# Mutating a minibinder against CKL_1327

The target is the UPF0473 protein CKL_1327 from Clostridium kluyveri.

Target sequence: MENDVSSLMLEDEKGDKVKFQVVTKFDIEDREYIIVVPEENEDSKEAIVLKIVEGEDGREAFITVEDDEEFNQVSEVYEALFND

Starting binder sequence: PNFNFNGAYFVVDYEMLYLRLERMVSEGKAEFLERMEDKDGNIYHLYRFETKSGLTVRILVRVPQ

The two are predicted to dock like this:
């Protein structure tokens, strides 16, 4: 469902589909991110941060944060929220 | 799922997140911007703060029922 903002279906590296619940959204400067929890592991409270980017078809796409500097900025946000 | 985070698995509880942001507002470290409601009646707050390195962050946080 394109209008269901509370959940998200993504493919892992093996091509298996994984469903996520969207916990929150944040941006750093102009870059947008979401925090998601796999539905299979909702009770673990372990979450994943994905970057929102424009896909080739003009629709939103969700990728992992691969750039080391960007990853450090995301980690700084996490520390501000949970470790200060 | 194999999402590589280099040890950056986040432990997130939306109730703890809401309480954290409200505390940050009370300490002058964050600013409440807006209250939002979705079609299902869930309430969200939008906050803004700056990191120690000066990055501006806006975060949408669900308010616990």
């Amino acid at each position: 469902m394109e209008n269901d903002v509370s959940s998200l279906m993504l493919e892992d590296e093996k091509g298996d589909k994984v469903k996520f619940q969207v916990v929150t959204k944040f941006d750093i400067e102009d870059r947008e991110y979401i925090i998601v929890v796999p539905e299979e592991n909702e009770d673990s409270k372990e979450a994943i941060v994905l970057k929102i980017v424009e896909g080739e078809d003009g629709r939103e796409a969700f990728i992992t944060v691969e750039d080391d500097e960007e990853f450090n900025q995301v980690s700084e946000v996490y520390e501000a929220l949970f470790n200060d | 799922p194999n999402f590589n985070f280099n040890g950056a698995y986040f432990v997130v509880d939306y109730e703890m997140l809401y309480l954290r942001l409200e505390r940050m507002v009370s300490e002058g470290k964050a600013e409440f911007l807006e209250r939002m409601e979705d079609k299902d009646g869930n309430i969200y707050h939008l906050y803004r703060f700056e990191t120690k390195s000066g990055l501006t962050v806006r975060i949408l946080v669900r308010v616990p029922q």

All structures and binding effects described here come from computation rather than experiment.

1. The starting binder is the first template. This variant changes phenylalanine 5 to methionine, arginine 20 to histidine, arginine 58 to tyrosine and leucine 60 to threonine. Binder Phe5 rests on target Ile48, while binder Arg20 hydrogen-bonds to the backbone of target Ala80 and Leu81 and touches Asp84. Binder Arg58 and Leu60 pair with the backbone of target Asp27 and Lys25, and Arg58 adds a salt bridge to Asp27. The combination is predicted to be neutral, and the template stays. Met5 moves to target Pro38 and the salt bridge disappears, but His20 keeps the arginine's contacts. The strand pairing also survives, probably because it depends on main-chain atoms.

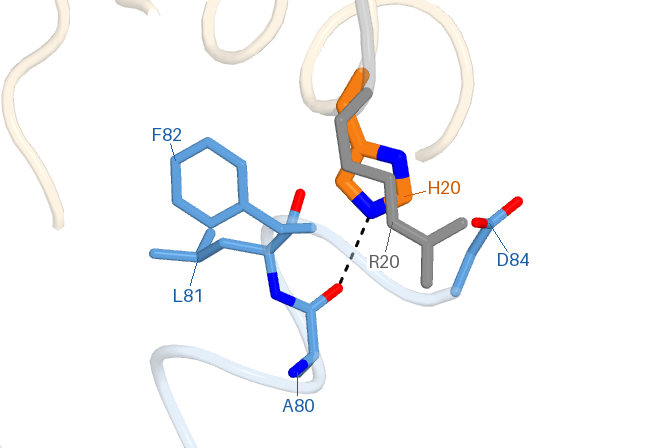
Arginine 20 to histidine near target Ala80, Leu81 and Asp84, with the old side chain gray, the new one orange and target residues blue. In every panel, a dashed line is a polar contact in that particular model; the text counts only contacts that most of the models share.

2. A single mutation changes arginine 20 to phenylalanine in the binder's first helix, where the arginine meets target Ala80, Leu81 and Asp84. Predicted affinity falls, and the variant is set aside. Phe20 lies against Ala80 and Leu81 but loses the hydrogen bonds and the Asp84 contact. Histidine kept these, so this end of the target helix seems to prefer a side chain that can donate hydrogen bonds.

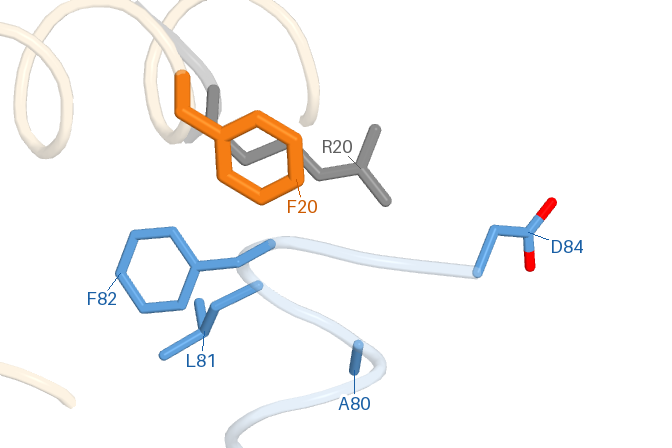
Arginine 20 to phenylalanine, with target Ala80, Leu81, Phe82 and Asp84.

3. This variant changes proline 1 to histidine, asparagine 6 to leucine, leucine 21 to tryptophan and valine 57 to histidine. In the binder, Pro1 has no steady partner, Asn6 and Leu21 graze target Phe71 and Leu81 respectively, and Val57, in the third strand, sits against target Phe26 and Val77. The modelled interface deteriorates severely, so the template is retained. The binder can no longer be placed reliably, which leaves no new contacts to interpret. A polar histidine in a hydrophobic site or a bulky tryptophan could be responsible, but neither is tested alone.

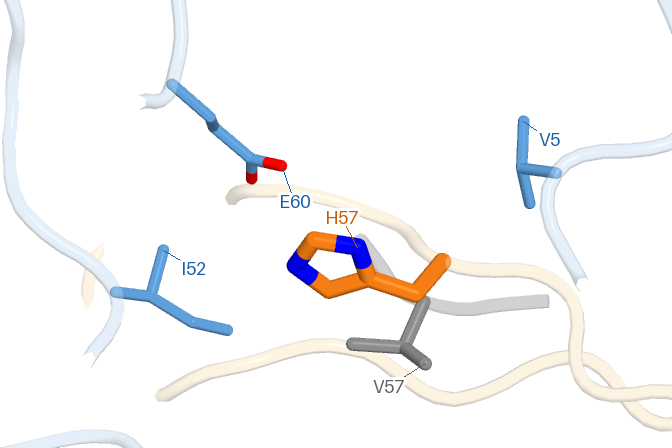
Valine 57 to histidine, with the template laid onto the variant's pose and target Val5, Ile52 and Glu60 drawn.

4. Two mutations fall in the binder's N-terminal loop: phenylalanine 5 to serine and valine 12 to glutamate. Phe5 touches target Ile48, and Val12 lies among target Ile35, Ala47 and Phe82 while bonding to the backbone of Lys45. Predicted affinity is about the same, and neither mutation is kept. Both new residues lack steady contacts and the pose shifts, bringing binder Phe3 onto target Val49, Phe71 and Val74. The loop may compensate by offering a different hydrophobic side chain.

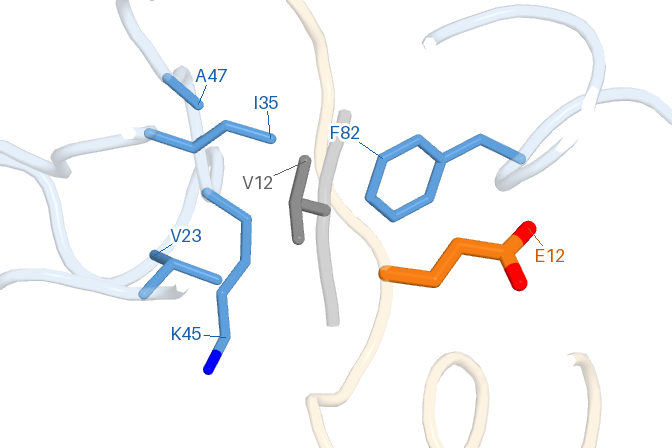
Valine 12 to glutamate, with target Ile35, Lys45, Ala47 and Phe82.

5. The next variant changes asparagine 4, tyrosine 9 and phenylalanine 10 to proline, and glutamate 34 to valine. Binder Asn4 brushes target Thr64, Tyr9 rests on target Glu46, and Glu34 has no steady contact. Binder Phe10 bonds to the backbone of target Ala47 and fits against Val49, Val74 and Tyr78. Together the mutations are expected to hurt slightly, and they are dropped. In a shifted pose, Pro10 bonds to target Ser44 and Lys45, while Pro4 reaches target Val49 and Phe71. Proline has neither an aromatic ring nor a backbone NH, which may explain why position 10 leaves its site.

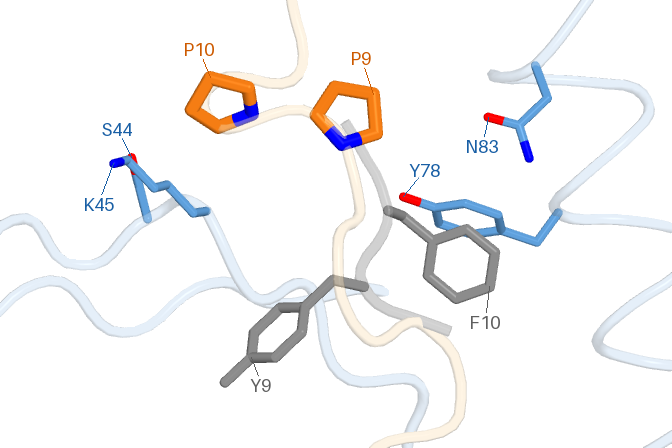
Tyrosine 9 and phenylalanine 10 to proline, with the template overlaid on the variant's pose near target Ser44, Lys45, Tyr78 and Asn83.

6. In the binder's first helix, tyrosine 14 is changed to glutamine. The tyrosine makes only glancing contact with target Val23. The modelled interface improves, and this variant becomes the template. Gln14 settles against Val23, although binder Ala8 loses contact with target Phe71. A slimmer, more flexible side chain probably fits beside this target strand better than a rigid ring does.

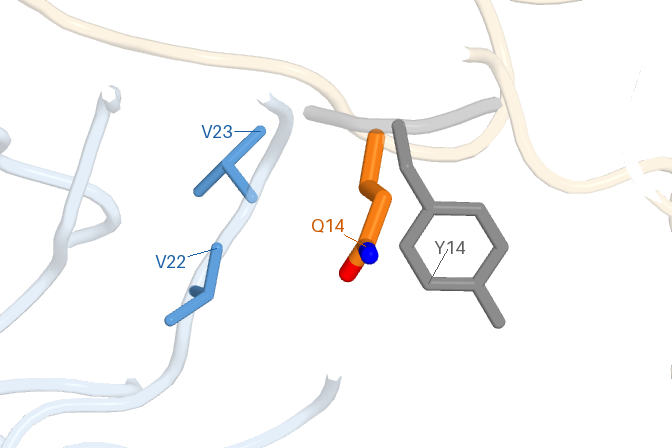
Tyrosine 14 to glutamine, with target Val22 and Val23.

7. This variant changes asparagine 4 to proline and phenylalanine 5 to alanine. In the current template, Asn4 has no steady partner and Phe5 leans on target Thr64. The pair is expected to make little difference and is not carried forward. Ala5 makes no lasting contact, but Pro4 covers target Ile48 and Thr64, perhaps making up for the missing ring.

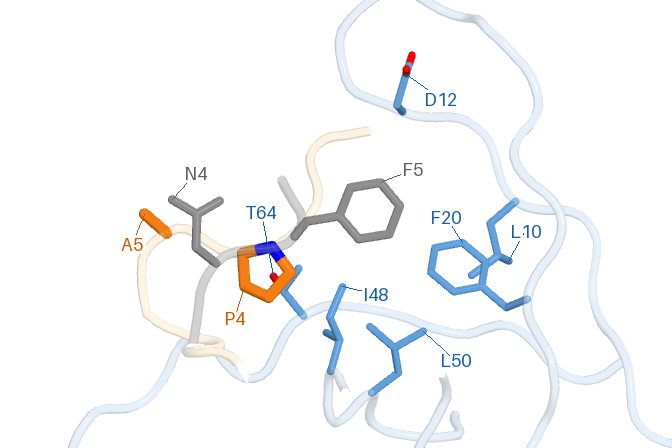
Asparagine 4 to proline and phenylalanine 5 to alanine, with target Phe20, Ile48, Leu50 and Thr64.

8. Here aspartate 13 is changed to methionine and serine 26 to arginine. Binder Asp13 lightly touches target Lys45 and Phe82, whereas Ser26, in the first helix, has no steady target contact. The mutations are predicted to destabilize the complex, so the template stands. Met13 only grazes Phe82, and Arg26 finds no partner. Removing a negative charge near Lys45 is a plausible cause, though an indirect effect of Arg26 cannot be excluded.

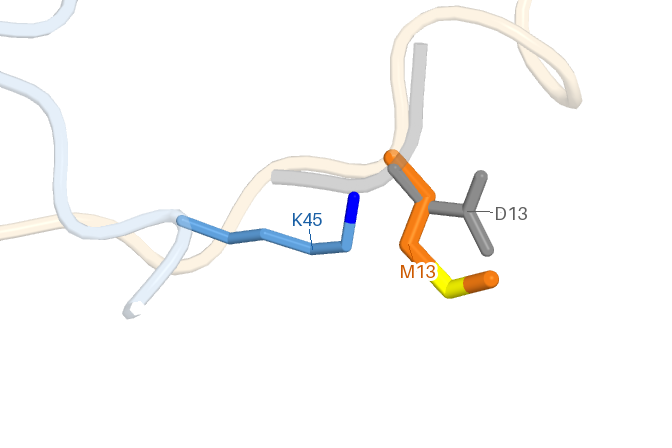
Aspartate 13 to methionine, with target Lys45.

9. The next mutations are glycine 7 to tyrosine and leucine 17 to glutamate. Binder Gly7 makes no steady contact, while Leu17, in the first helix, touches target Thr24, Leu81 and Phe82. Predicted affinity rises slightly, and both mutations enter the template. Tyr7 lies on target Ala47 and Ile48. Glu17 still touches Thr24 and Phe82 and now hydrogen-bonds to target Thr24 and Tyr78. Their hydroxyl groups may make this partly hydrophobic site suitable for a carboxylate, but either mutation could supply the gain.

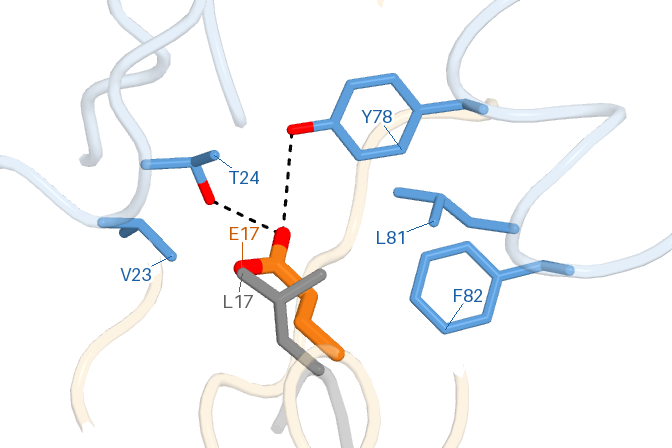
Leucine 17 to glutamate, with target Thr24, Tyr78, Leu81 and Phe82.

10. This variant changes asparagine 4 to proline, tyrosine 7 back to glycine, arginine 20 to lysine and leucine 21 to methionine. In the template, Asn4 lacks a steady partner, Tyr7 covers target Ala47 and Ile48, and Arg20 and Leu21 both touch target Leu81. The set is predicted to be beneficial and gives the new template. Pro4 brushes target Glu13, and Gly7 gives up the tyrosine's contacts. Lys20 and Met21 both stay on Leu81, and Lys20 forms a salt bridge with target Asp84. That charge pair is a likely contributor and fits the earlier preference for a polar residue at position 20, although the four effects cannot be separated.

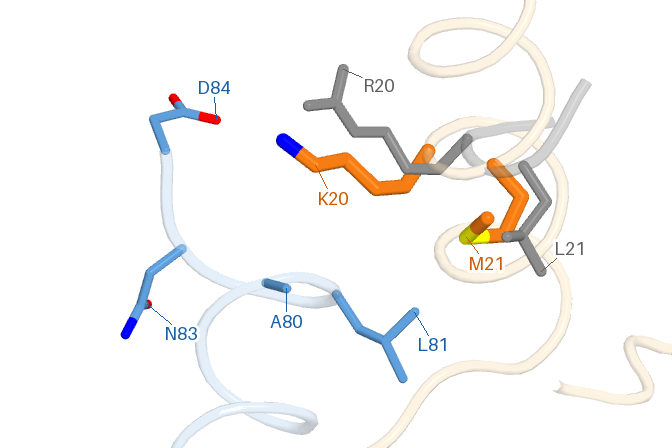
Arginine 20 to lysine and leucine 21 to methionine, with target Ala80, Leu81 and Asp84.

11. In the binder loop, phenylalanine 5 is changed to alanine and tyrosine 9 to proline. Phe5 now touches target Ile48, Leu50 and Thr64, and Tyr9 also rests on Ile48. The modelled interface is about as good as before, and the template is unchanged. Both new residues make only faint contacts, but binder Phe3 reaches target Val49, Phe71 and Val74. As in variant 4, this rearrangement may offset the loss.

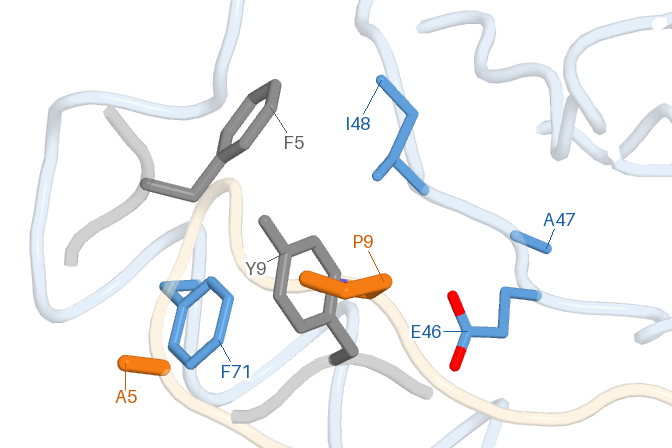
Phenylalanine 5 to alanine and tyrosine 9 to proline, with the template overlaid on the variant's pose near target Glu46, Ala47, Ile48 and Phe71.

12. Tyrosine 9, whose partner is target Ile48, is changed to valine. The mutation is predicted to be neutral and is not adopted. Val9 touches target Glu46 instead, while binder Pro4 picks up Ile48. Position 9 therefore appears not to need an aromatic ring.

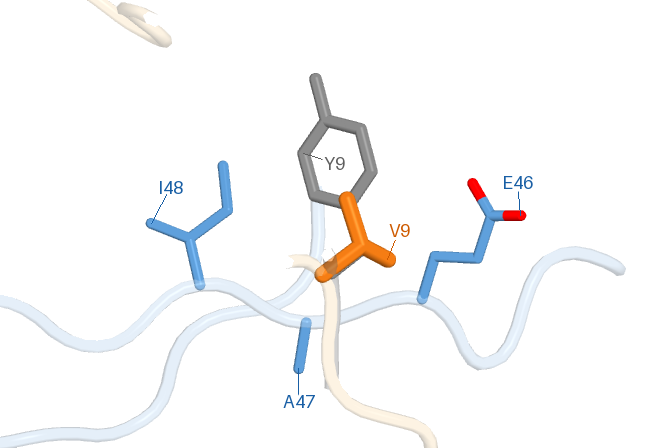
Tyrosine 9 to valine, with target Glu46, Ala47 and Ile48.

13. In the binder's third strand, leucine 55 is changed to asparagine. The leucine lies against target Ile28, Glu29 and Gln73. Predicted affinity holds roughly level, so the template keeps leucine. Asn55 still touches Ile28 and hydrogen-bonds to Glu29, suggesting that a polar bond can replace some packing at this chemically mixed site.

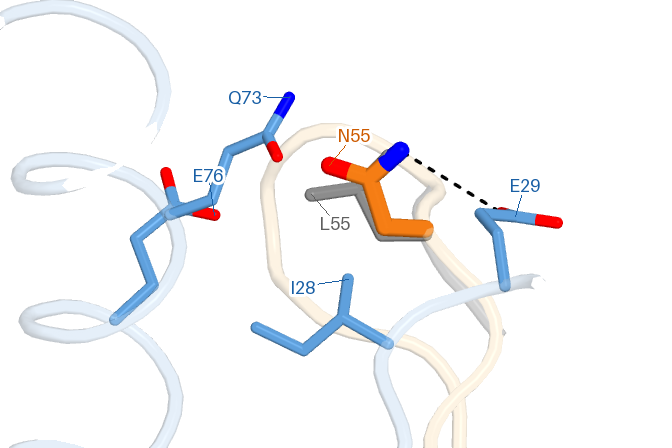
Leucine 55 to asparagine, with target Ile28, Glu29, Gln73 and Glu76.

14. This variant changes phenylalanine 10 to leucine and glutamate 17 back to leucine. Binder Phe10 bonds to the backbone of target Ala47 and sits among Val49, Phe71 and Tyr78. Binder Glu17 hydrogen-bonds to target Thr24 and touches Phe82. The pair is predicted to be deleterious and is discarded. The pose shifts, leaving Leu10 only skimming target Lys45 and Tyr78, while Leu17 touches target Thr24 and Leu81 without the hydrogen bond. Losing the ring, the bond or both may account for the decline.

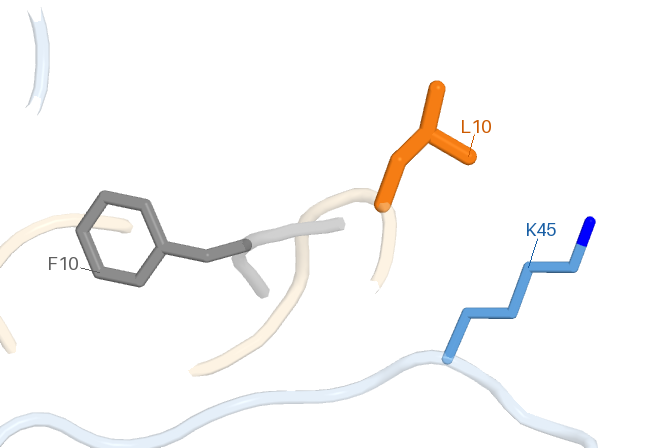
Phenylalanine 10 to leucine, with the template laid onto the variant's pose and target Lys45 drawn.

The best design is variant 10, whose predicted binding is far better than that of the starting binder. It carries asparagine 4 to proline, tyrosine 14 to glutamine, leucine 17 to glutamate, arginine 20 to lysine and leucine 21 to methionine.

Final binder sequence: PNFPFNGAYFVVDQEMEYLKMERMVSEGKAEFLERMEDKDGNIYHLYRFETKSGLTVRILVRVPQ

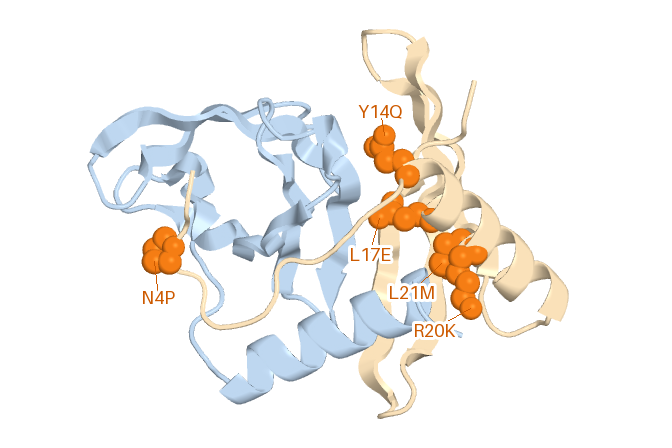
The final complex, with the target pale blue, the binder pale orange and the side chains that differ from the start as orange spheres.

The predictions favor a binder that pairs strands with this target and covers the hydrophobic surface alongside. Binder Thr56, Arg58 and Leu60 bond to the backbone of target Glu29, Asp27 and Lys25. Nonpolar Val57 and Ile59 cover target Val77, Phe26 and Leu81, while binder Thr51 and Ser53 hydrogen-bond to target Glu76. In the first helix, the favored side chains are flexible and mostly polar: glutamine at 14 beside target Val23 and, with less certain individual credit, glutamate at 17 for target Thr24, lysine at 20 for target Asp84 and methionine at 21 on target Leu81.

In the loop, the predictions favor keeping aromatic Phe10 against target Val49, Phe71 and Tyr78, and acidic Asp13, which forms a salt bridge with target Lys45 in the final model. Binder positions 5, 9 and 55 are more forgiving. The clearest substitution to avoid is phenylalanine at 20. Replacing Phe10 or Asp13, or introducing histidine at 57 or tryptophan at 21, also looks risky, though that evidence comes only from combined mutations.